# Mutating a nanobody against an alpha/beta hydrolase

The target was an alpha/beta hydrolase from Enterobacterales.

Target sequence: MTTTFIIVPGYTNSGPEHWQSFLERKYANVIRVIQDNWDSPNHHLWVKRLNETIENTIGDIILIGHSCGAVTVAQWAACSENRRVKAAILVAPADVDSELALDELHQQRPLSTEKLSIPSLLICSDNDEHLSYTRAHELASKWGSEIIVIEGGGHLHTAAGYGEWLEGENLIINFTGQQFIKDEM

Starting nanobody, numbered sequentially along the chain: QVQLVESGGGSVQAGGSLRLSCAASGSTSSIKTVGWFRQAPGKEREGVAALNSFGGSTYYANSVKGRFTVSLDNAKNTVYLQMNSLKPEDTALYYCAAGPVVIIGGLNPNLYDYWGQGTQVTVSA

Here is the predicted structure of the unmutated complex.
Amino acid sequence: MTTTFIIVPGYTNSGPEHWQSFLERKYANVIRVIQDNWDSPNHHLWVKRLNETIENTIGDIILIGHSCGAVTVAQWAACSENRRVKAAILVAPADVDSELALDELHQQRPLSTEKLSIPSLLICSDNDEHLSYTRAHELASKWGSEIIVIEGGGHLHTAAGYGEWLEGENLIINFTGQQFIKDEM
Amino acid sequence: QVQLVESGGGSVQAGGSLRLSCAASGSTSSIKTVGWFRQAPGKEREGVAALNSFGGSTYYANSVKGRFTVSLDNAKNTVYLQMNSLKPEDTALYYCAAGPVVIIGGLNPNLYDYWGQGTQVTVSA
């Protein structure tokens, strides 16, 4: 039984040039959570859809969230348990509680501050306008996550240069001990 | 906390080699990244090389790639910077720095908590 990686995109989804979309296209064991409204990161609706995706997935699961998607993963872990979810990768979580957060992100409040029941890795950058370096350390401490800081990574999205992100694949493999499986075509 | 002591500096002719050492003591289990930095007179401190504990990844400034190598001796809690093919432009005060988080890159001095006092490297033409 192979492990499935579930990518959890953030506000406005991950477009075709986003690193999450590269993972989805390159690998047979990567799937995406599909939200009904990518412009409305509603706390309950986004967690509910993530849970449905997990329940409909066979075998062991690794969650990979970006931005508001990482927030959804942390919120799910605070109110749900599923023994098949073995780890979470939380890439550039959006600080939706910040006074600077876009109005649309307020509906995702509050950020969970509960310790996650599963191993987790927080990957952030030193210059993310949506997540301060100090706040990233606070969240990692509260969640019990290991933390990795990427110099100059911005928000770790397409506009910051994060398309085919080979180093990110290696970070995920090294943390989880689980392999991506190529589509052999 | 963490104390860092550099050694191995000195004077050498262009084309020569030196090996710098950074001995760490104190709460060394909290260190996740070690970096080498340098500062020439009148210039900003710049990153030279870094090594992190996540897979032992190493990073180098473009100006030193292929000439400098950073390595770790866990038994001695010591990080080394092997400097080969030295140029007059490498003349600087070299610092060891350490931090409690894994850093990808590791050449930004603002991400480091602990600093040594530095060791002088002088390369004659």

Every structure and effect described here was predicted by modelling and, however plausible, was not checked by experiment.

## 1. Position 99

We began in the binder's CDR3 with p.Gly99Thr. The glycine had no steady contact with the target.

Predicted affinity rose, and this candidate became the running best. Thr99 made no steady contact either, but binder Val101 now rested against target Val149. Threonine is less flexible than glycine, so it may have steadied the base of the loop.

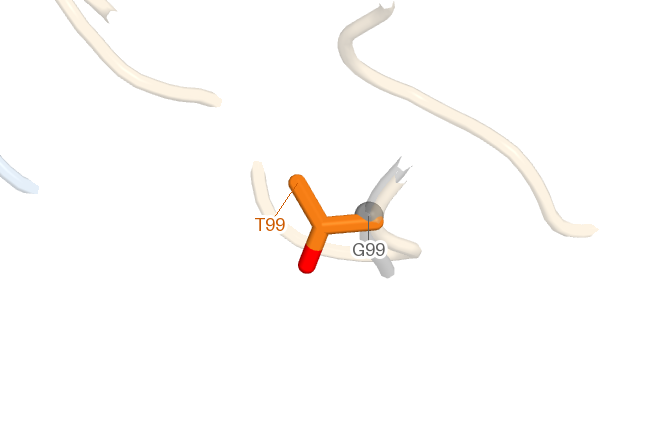
The p.Gly99Thr site, with the old side chain gray and the new one orange; target residues, blue in these close-ups, were too distant to draw. These views use one predicted model apiece and draw its polar contacts as dashes; only those that persist from model to model count as bonds in the text.

## 2. Positions 32, 55, 102 and 105

Next came p.Lys32Arg in CDR1, p.Gly55Phe in CDR2, and p.Val102Ile and p.Gly105Pro in CDR3. Lys32 and Gly55 had no steady target partners. Val102 lay against target Ile148 and shared a backbone hydrogen bond with Val149, while Gly105 only grazed target Glu151.

The combination was predicted to be advantageous and became the running best. Arg32 formed a salt bridge with target Glu146, Phe55 met target Asn174, and Pro105 leaned on target Glu151. Ile102 kept the valine's contacts. Added charge pairing, more packing and a stiffer loop could all have helped, but this candidate could not separate them.

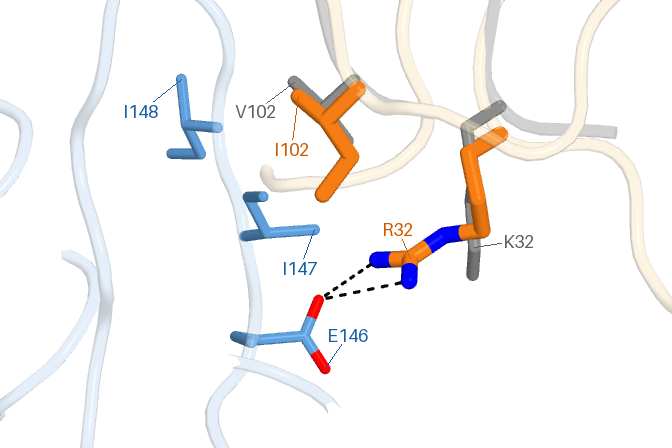
Mutations p.Val102Ile and p.Lys32Arg with target Glu146, Ile147 and Ile148.

## 3. Position 107

Binder Leu107, in CDR3, hydrogen-bonded to target Glu151 through its backbone. The mutation here was p.Leu107Phe.

This candidate was predicted to bind better, so it took over as the running best. Phe107 kept the same bond and added no target contact. The contacts offered no clear explanation, though the ring may have supported the loop's shape.

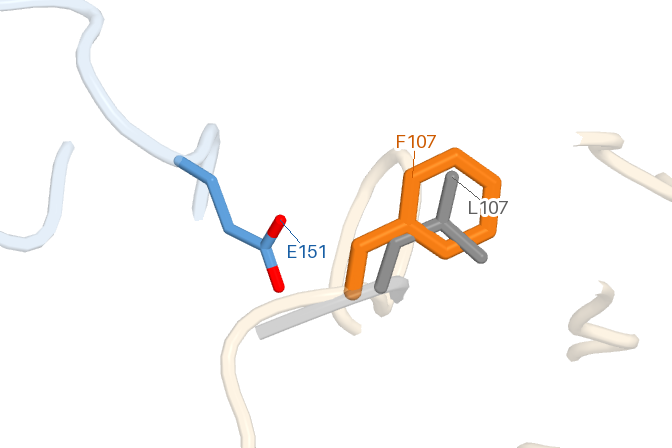
Mutation p.Leu107Phe beside target Glu151.

## 4. Position 101

With p.Val101Tyr, a large ring replaced a CDR3 valine that touched target His137 and Val149.

Predicted affinity fell, and the running best stood. Tyr101 reached His137 but not Val149, and binder Ile102 lost a contact with target Glu146. A compact side chain probably fitted better between the target's helix and strand.

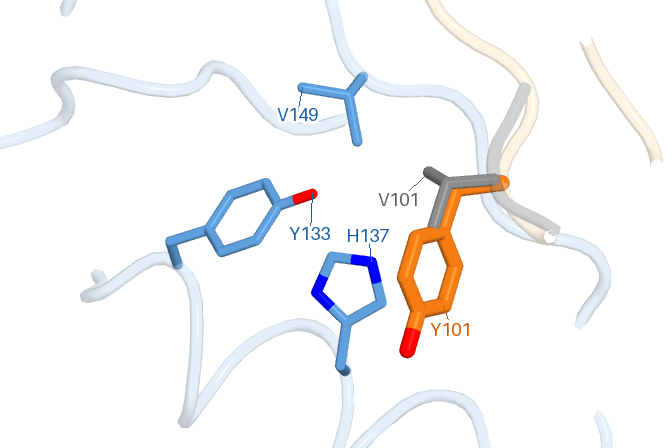
Mutation p.Val101Tyr with target Tyr133, His137 and Val149.

## 5. Positions 32, 55, 107 and 111

This candidate combined p.Arg32Asn, p.Phe55Leu, p.Phe107Leu and p.Leu111Trp. Arg32 had paired with target Glu146, Phe55 had touched target Asn174, and the Phe107 backbone had bonded to target Glu151. Leu111, in CDR3, had rested on target Asp126 and Tyr133.

Together they were predicted to be damaging and were dropped. Leu55 additionally reached target Leu171, and Trp111 reached target Val149. But the salt bridge vanished, as did the hydrogen bond from binder Asn108 to target Asp126. Those losses and the reversal of candidate 3 may have outweighed the extra packing.

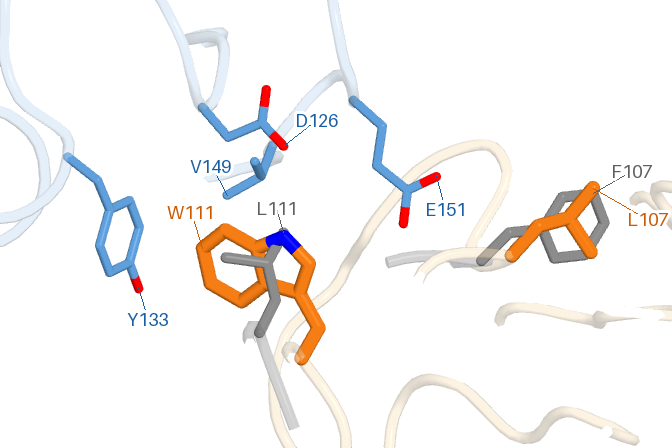
Mutations p.Leu111Trp and p.Phe107Leu with target Asp126, Tyr133, Val149 and Glu151.

## 6. Position 108

What about p.Asn108Arg? This CDR3 asparagine hydrogen-bonded to target Asp126, and both touched target Glu151 and bonded to it through its backbone.

The mutation was predicted to be tolerated, with essentially no change, and the running best stayed. Arg108 formed a salt bridge with Asp126 and kept the Glu151 contacts. The cost of ordering and desolvating a long, charged side chain may have cancelled any benefit.

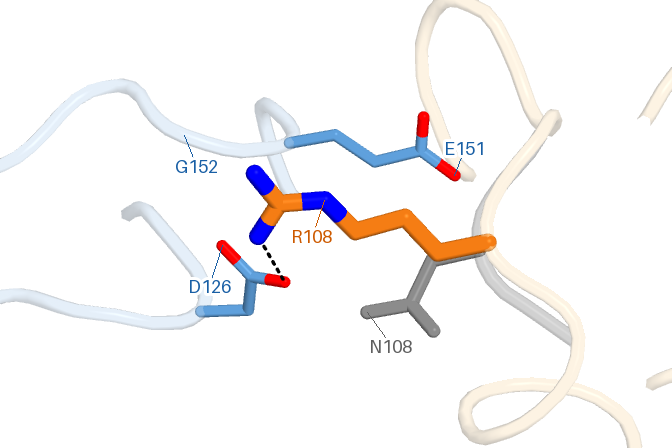
Mutation p.Asn108Arg with target Asp126, Glu151 and Gly152.

## 7. Position 54

Binder Phe54, in CDR2, sat among target Leu121, Ile148, Leu171, Asn174 and Phe175. It underwent p.Phe54Leu.

The candidate was predicted to bind worse and was set aside. Of those partners, Leu54 kept only Ile148. Leucine was hydrophobic too, but apparently too small to span this largely nonpolar patch.

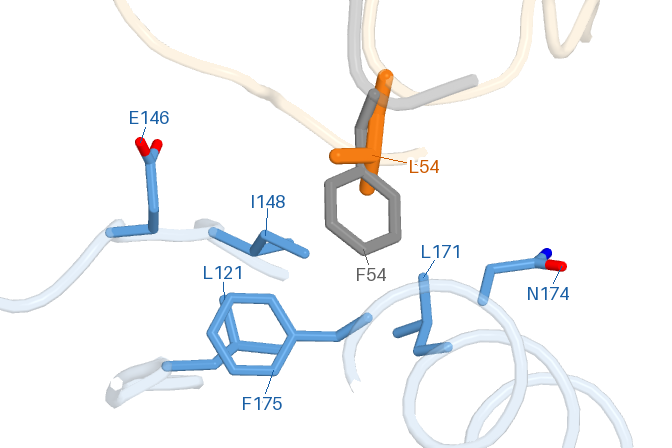
Mutation p.Phe54Leu with target residues including Leu121, Ile148, Leu171 and Phe175.

## 8. Position 105

Back in CDR3, p.Pro105Ser replaced the proline resting against target Glu151.

Predicted affinity fell, so the proline stayed. Ser105 only brushed Glu151, much as the original glycine had. Proline probably supplied both a packing surface and a constrained backbone.

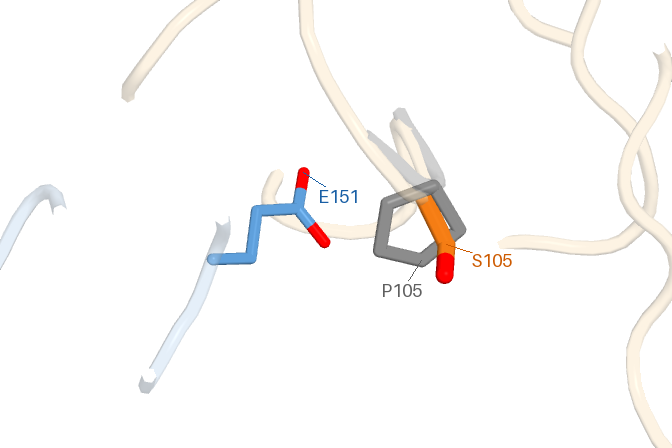
Mutation p.Pro105Ser beside target Glu151.

## 9. Positions 32, 54, 103 and 106

Here p.Arg32Lys, p.Phe54Leu, p.Ile103Trp and p.Gly106Phe came together. Arg32 had paired with target Glu146, and Phe54 had covered the nonpolar patch. In CDR3, Ile103 had touched target Glu151, and the Gly106 backbone had bonded to it.

The set was predicted to be severely damaging and was discarded. The binder could not be placed reliably, so no new contacts could be read. Leu54 had already been unfavorable alone, and the two new rings may have crowded the loop, but blame could not be apportioned.

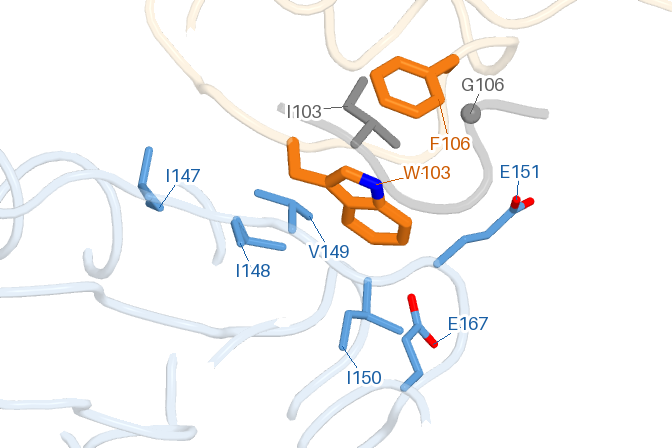
Mutations p.Ile103Trp and p.Gly106Phe with target Ile147 through Glu151 and Glu167.

## 10. Position 106

Then came p.Gly106Tyr on its own, at the glycine whose backbone bonded to target Glu151.

Predicted affinity fell sharply, leaving the running best in place. No trustworthy binding arrangement emerged. The loop may have needed backbone angles that favor glycine, or simply lacked room for a side chain.

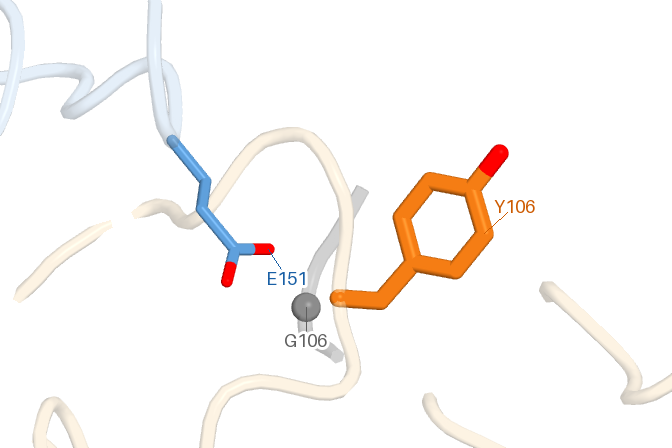
Mutation p.Gly106Tyr beside target Glu151.

## 11. Position 55

In CDR2, p.Phe55Asn exchanged the ring touching target Asn174 for a small polar group.

Predicted affinity held about level, and the running best was kept. Asn55 still touched target Asn174. That suggested the ring was dispensable, and had probably not driven the gain in candidate 2.

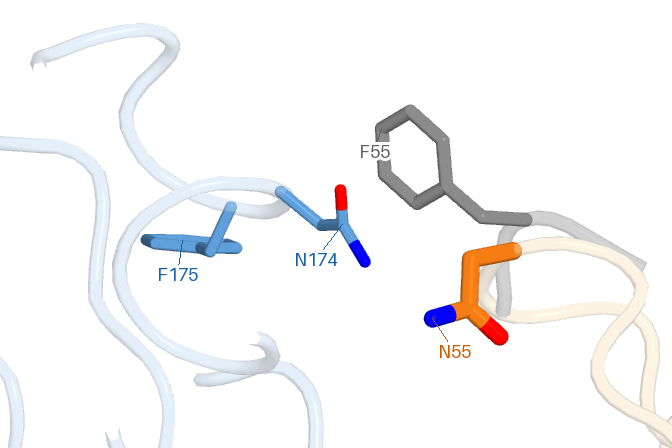
Mutation p.Phe55Asn with target Asn174 and Phe175.

## 12. Positions 54, 101, 102 and 111

This candidate carried p.Phe54Tyr, p.Val101Ile, p.Ile102Glu and p.Leu111Phe. Phe54 had occupied the nonpolar patch, Val101 had touched target His137 and Val149, and Leu111 had met target Asp126 and Tyr133. Ile102 had lain against target Glu146 and Ile148, its backbone bonded to Val149.

It was predicted to bind far worse and was not kept. Its position on the target was too uncertain to assign contacts. One suspect was Glu102, which would have put a negative charge beside target Glu146, but none of these mutations was tested alone.

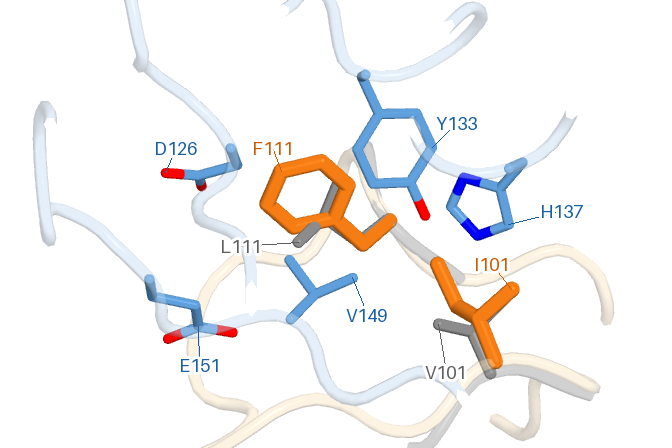
Mutations p.Leu111Phe and p.Val101Ile, laid onto the earlier design's pose, with target Asp126, Tyr133, His137, Val149 and Glu151.

## 13. Position 104

Binder Ile104, in CDR3, nestled against target Ile148, Ile150 and Leu171, and its backbone paired with those of target Val149 and Glu151. The mutation was p.Ile104Tyr.

Predicted affinity dropped steeply, and isoleucine was retained. Tyr104 kept the backbone bonds and Ile150, but traded Ile148 and Leu171 for target Glu167. Binder Tyr59 also lost its hydrogen bond to Glu167. The ring seemed too large for the space that isoleucine had filled.

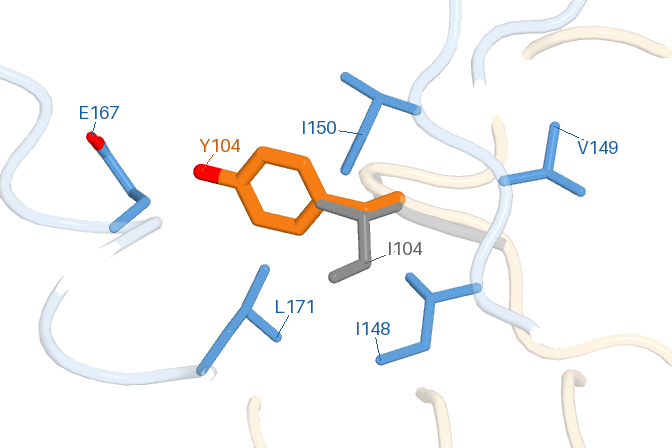
Mutation p.Ile104Tyr with target Ile148, Val149, Ile150, Glu167 and Leu171.

## 14. Position 54

With p.Phe54Asp, a short acid replaced the ring that reached from target Leu121 and Ile148 to Leu171, Asn174 and Phe175.

This was predicted to be highly damaging, and the running best stood. The binder docked differently, with Asp54 hydrogen-bonded to target Tyr133. Burying a charge in the nonpolar patch was probably too costly for the original arrangement to survive.

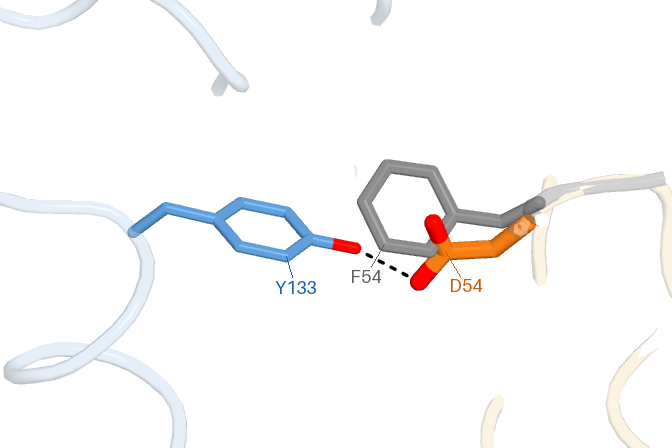
Mutation p.Phe54Asp near target Tyr133, with the old binder laid onto the new pose.

## 15. Position 54

The same phenylalanine, on the same nonpolar patch, next underwent p.Phe54Ile.

The candidate was predicted to bind worse and was dropped. Ile54 made no lasting target contact. As with leucine, hydrophobicity seemed insufficient without the ring's reach and breadth.

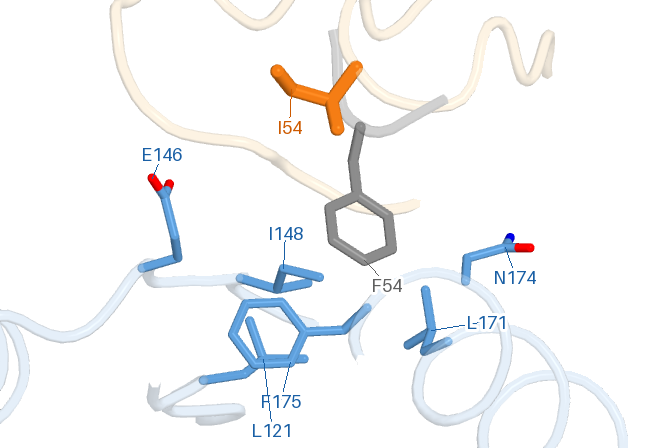
Mutation p.Phe54Ile with target residues including Leu121, Ile148, Leu171 and Phe175.

## 16. Position 107

Mutation p.Phe107Arg put a positive charge on the binder residue whose backbone bonded to target Glu151.

Predicted affinity fell a long way, so phenylalanine remained. Arg107 kept that bond but formed no salt bridge. Binder Tyr59 lost its bond to target Glu167, and binder Ile102 lost touch with target Glu146. Since leucine, phenylalanine and arginine all made the same direct contact, the effect was probably indirect, perhaps through hydrophobic support of the loop.

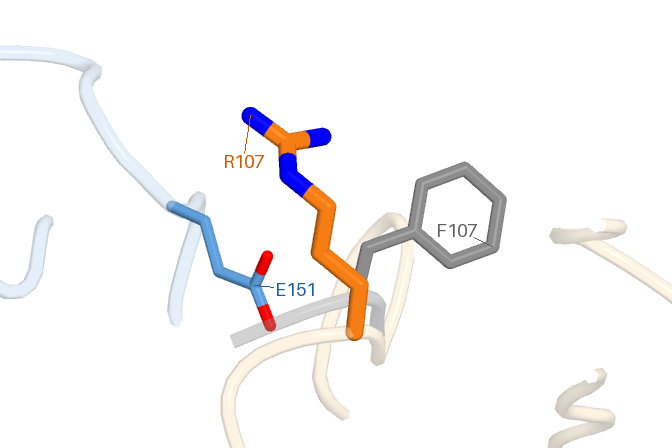
Mutation p.Phe107Arg beside target Glu151.

## 17. Position 106

Mutation p.Gly106Gln gave a flexible, polar side chain to the glycine bonded to target Glu151.

This candidate was predicted to bind much worse and was rejected. As with tyrosine, no dependable placement was found. With two such different residues faring alike, the position appeared to need glycine itself.

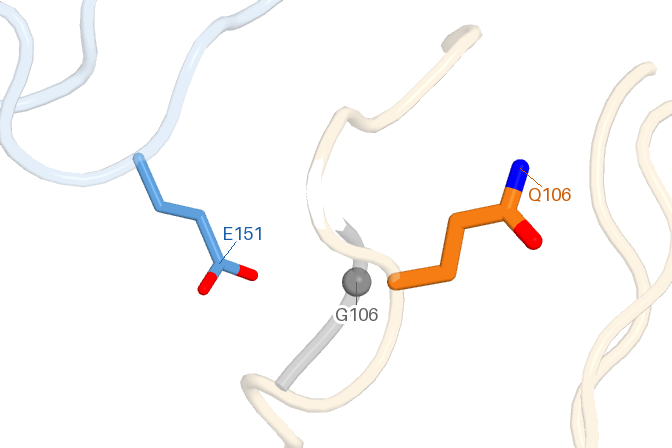
Mutation p.Gly106Gln beside target Glu151.

## What the predictions favored

The best design overall was candidate 3, carrying p.Lys32Arg, p.Gly55Phe, p.Gly99Thr, p.Val102Ile, p.Gly105Pro and p.Leu107Phe. It was predicted to bind far better than the starting nanobody, with a confidently modelled interface.

Final sequence: QVQLVESGGGSVQAGGSLRLSCAASGSTSSIRTVGWFRQAPGKEREGVAALNSFFGSTYYANSVKGRFTVSLDNAKNTVYLQMNSLKPEDTALYYCAATPVIIIPGFNPNLYDYWGQGTQVTVSA

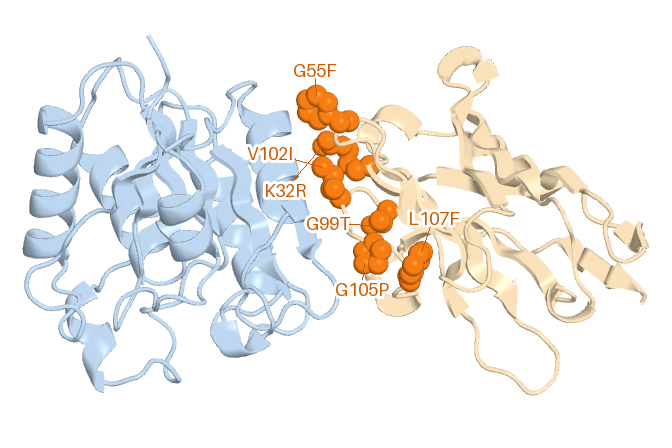
The whole final complex, with the target pale blue, the binder pale orange and side chains differing from the start as orange spheres.

The predictions favored a CDR3 paired with the edge of a target strand, with binder positions 102 and 104 making backbone bonds to target Val149 and Glu151. Compact, branched hydrophobic residues suited binder positions 101, 102 and 104. Pro105 and Gly106 appeared to shape the loop around target Glu151, with Thr99 and Phe107 probably helping indirectly.

In CDR2, the models favored Phe54 spread across target Leu121, Ile148, Leu171 and Phe175, while binder position 55 accepted either phenylalanine or asparagine. Around this core, binder Arg32 paired with target Glu146, binder Tyr59 bonded to target Glu167, and binder Leu111 rested on target Tyr133. Either asparagine or arginine at binder position 108 served target Asp126.

On the binder, the predictions argued against smaller or charged residues at 54, tyrosine at 101 or 104, serine at 105, arginine at 107, and any replacement of Gly106.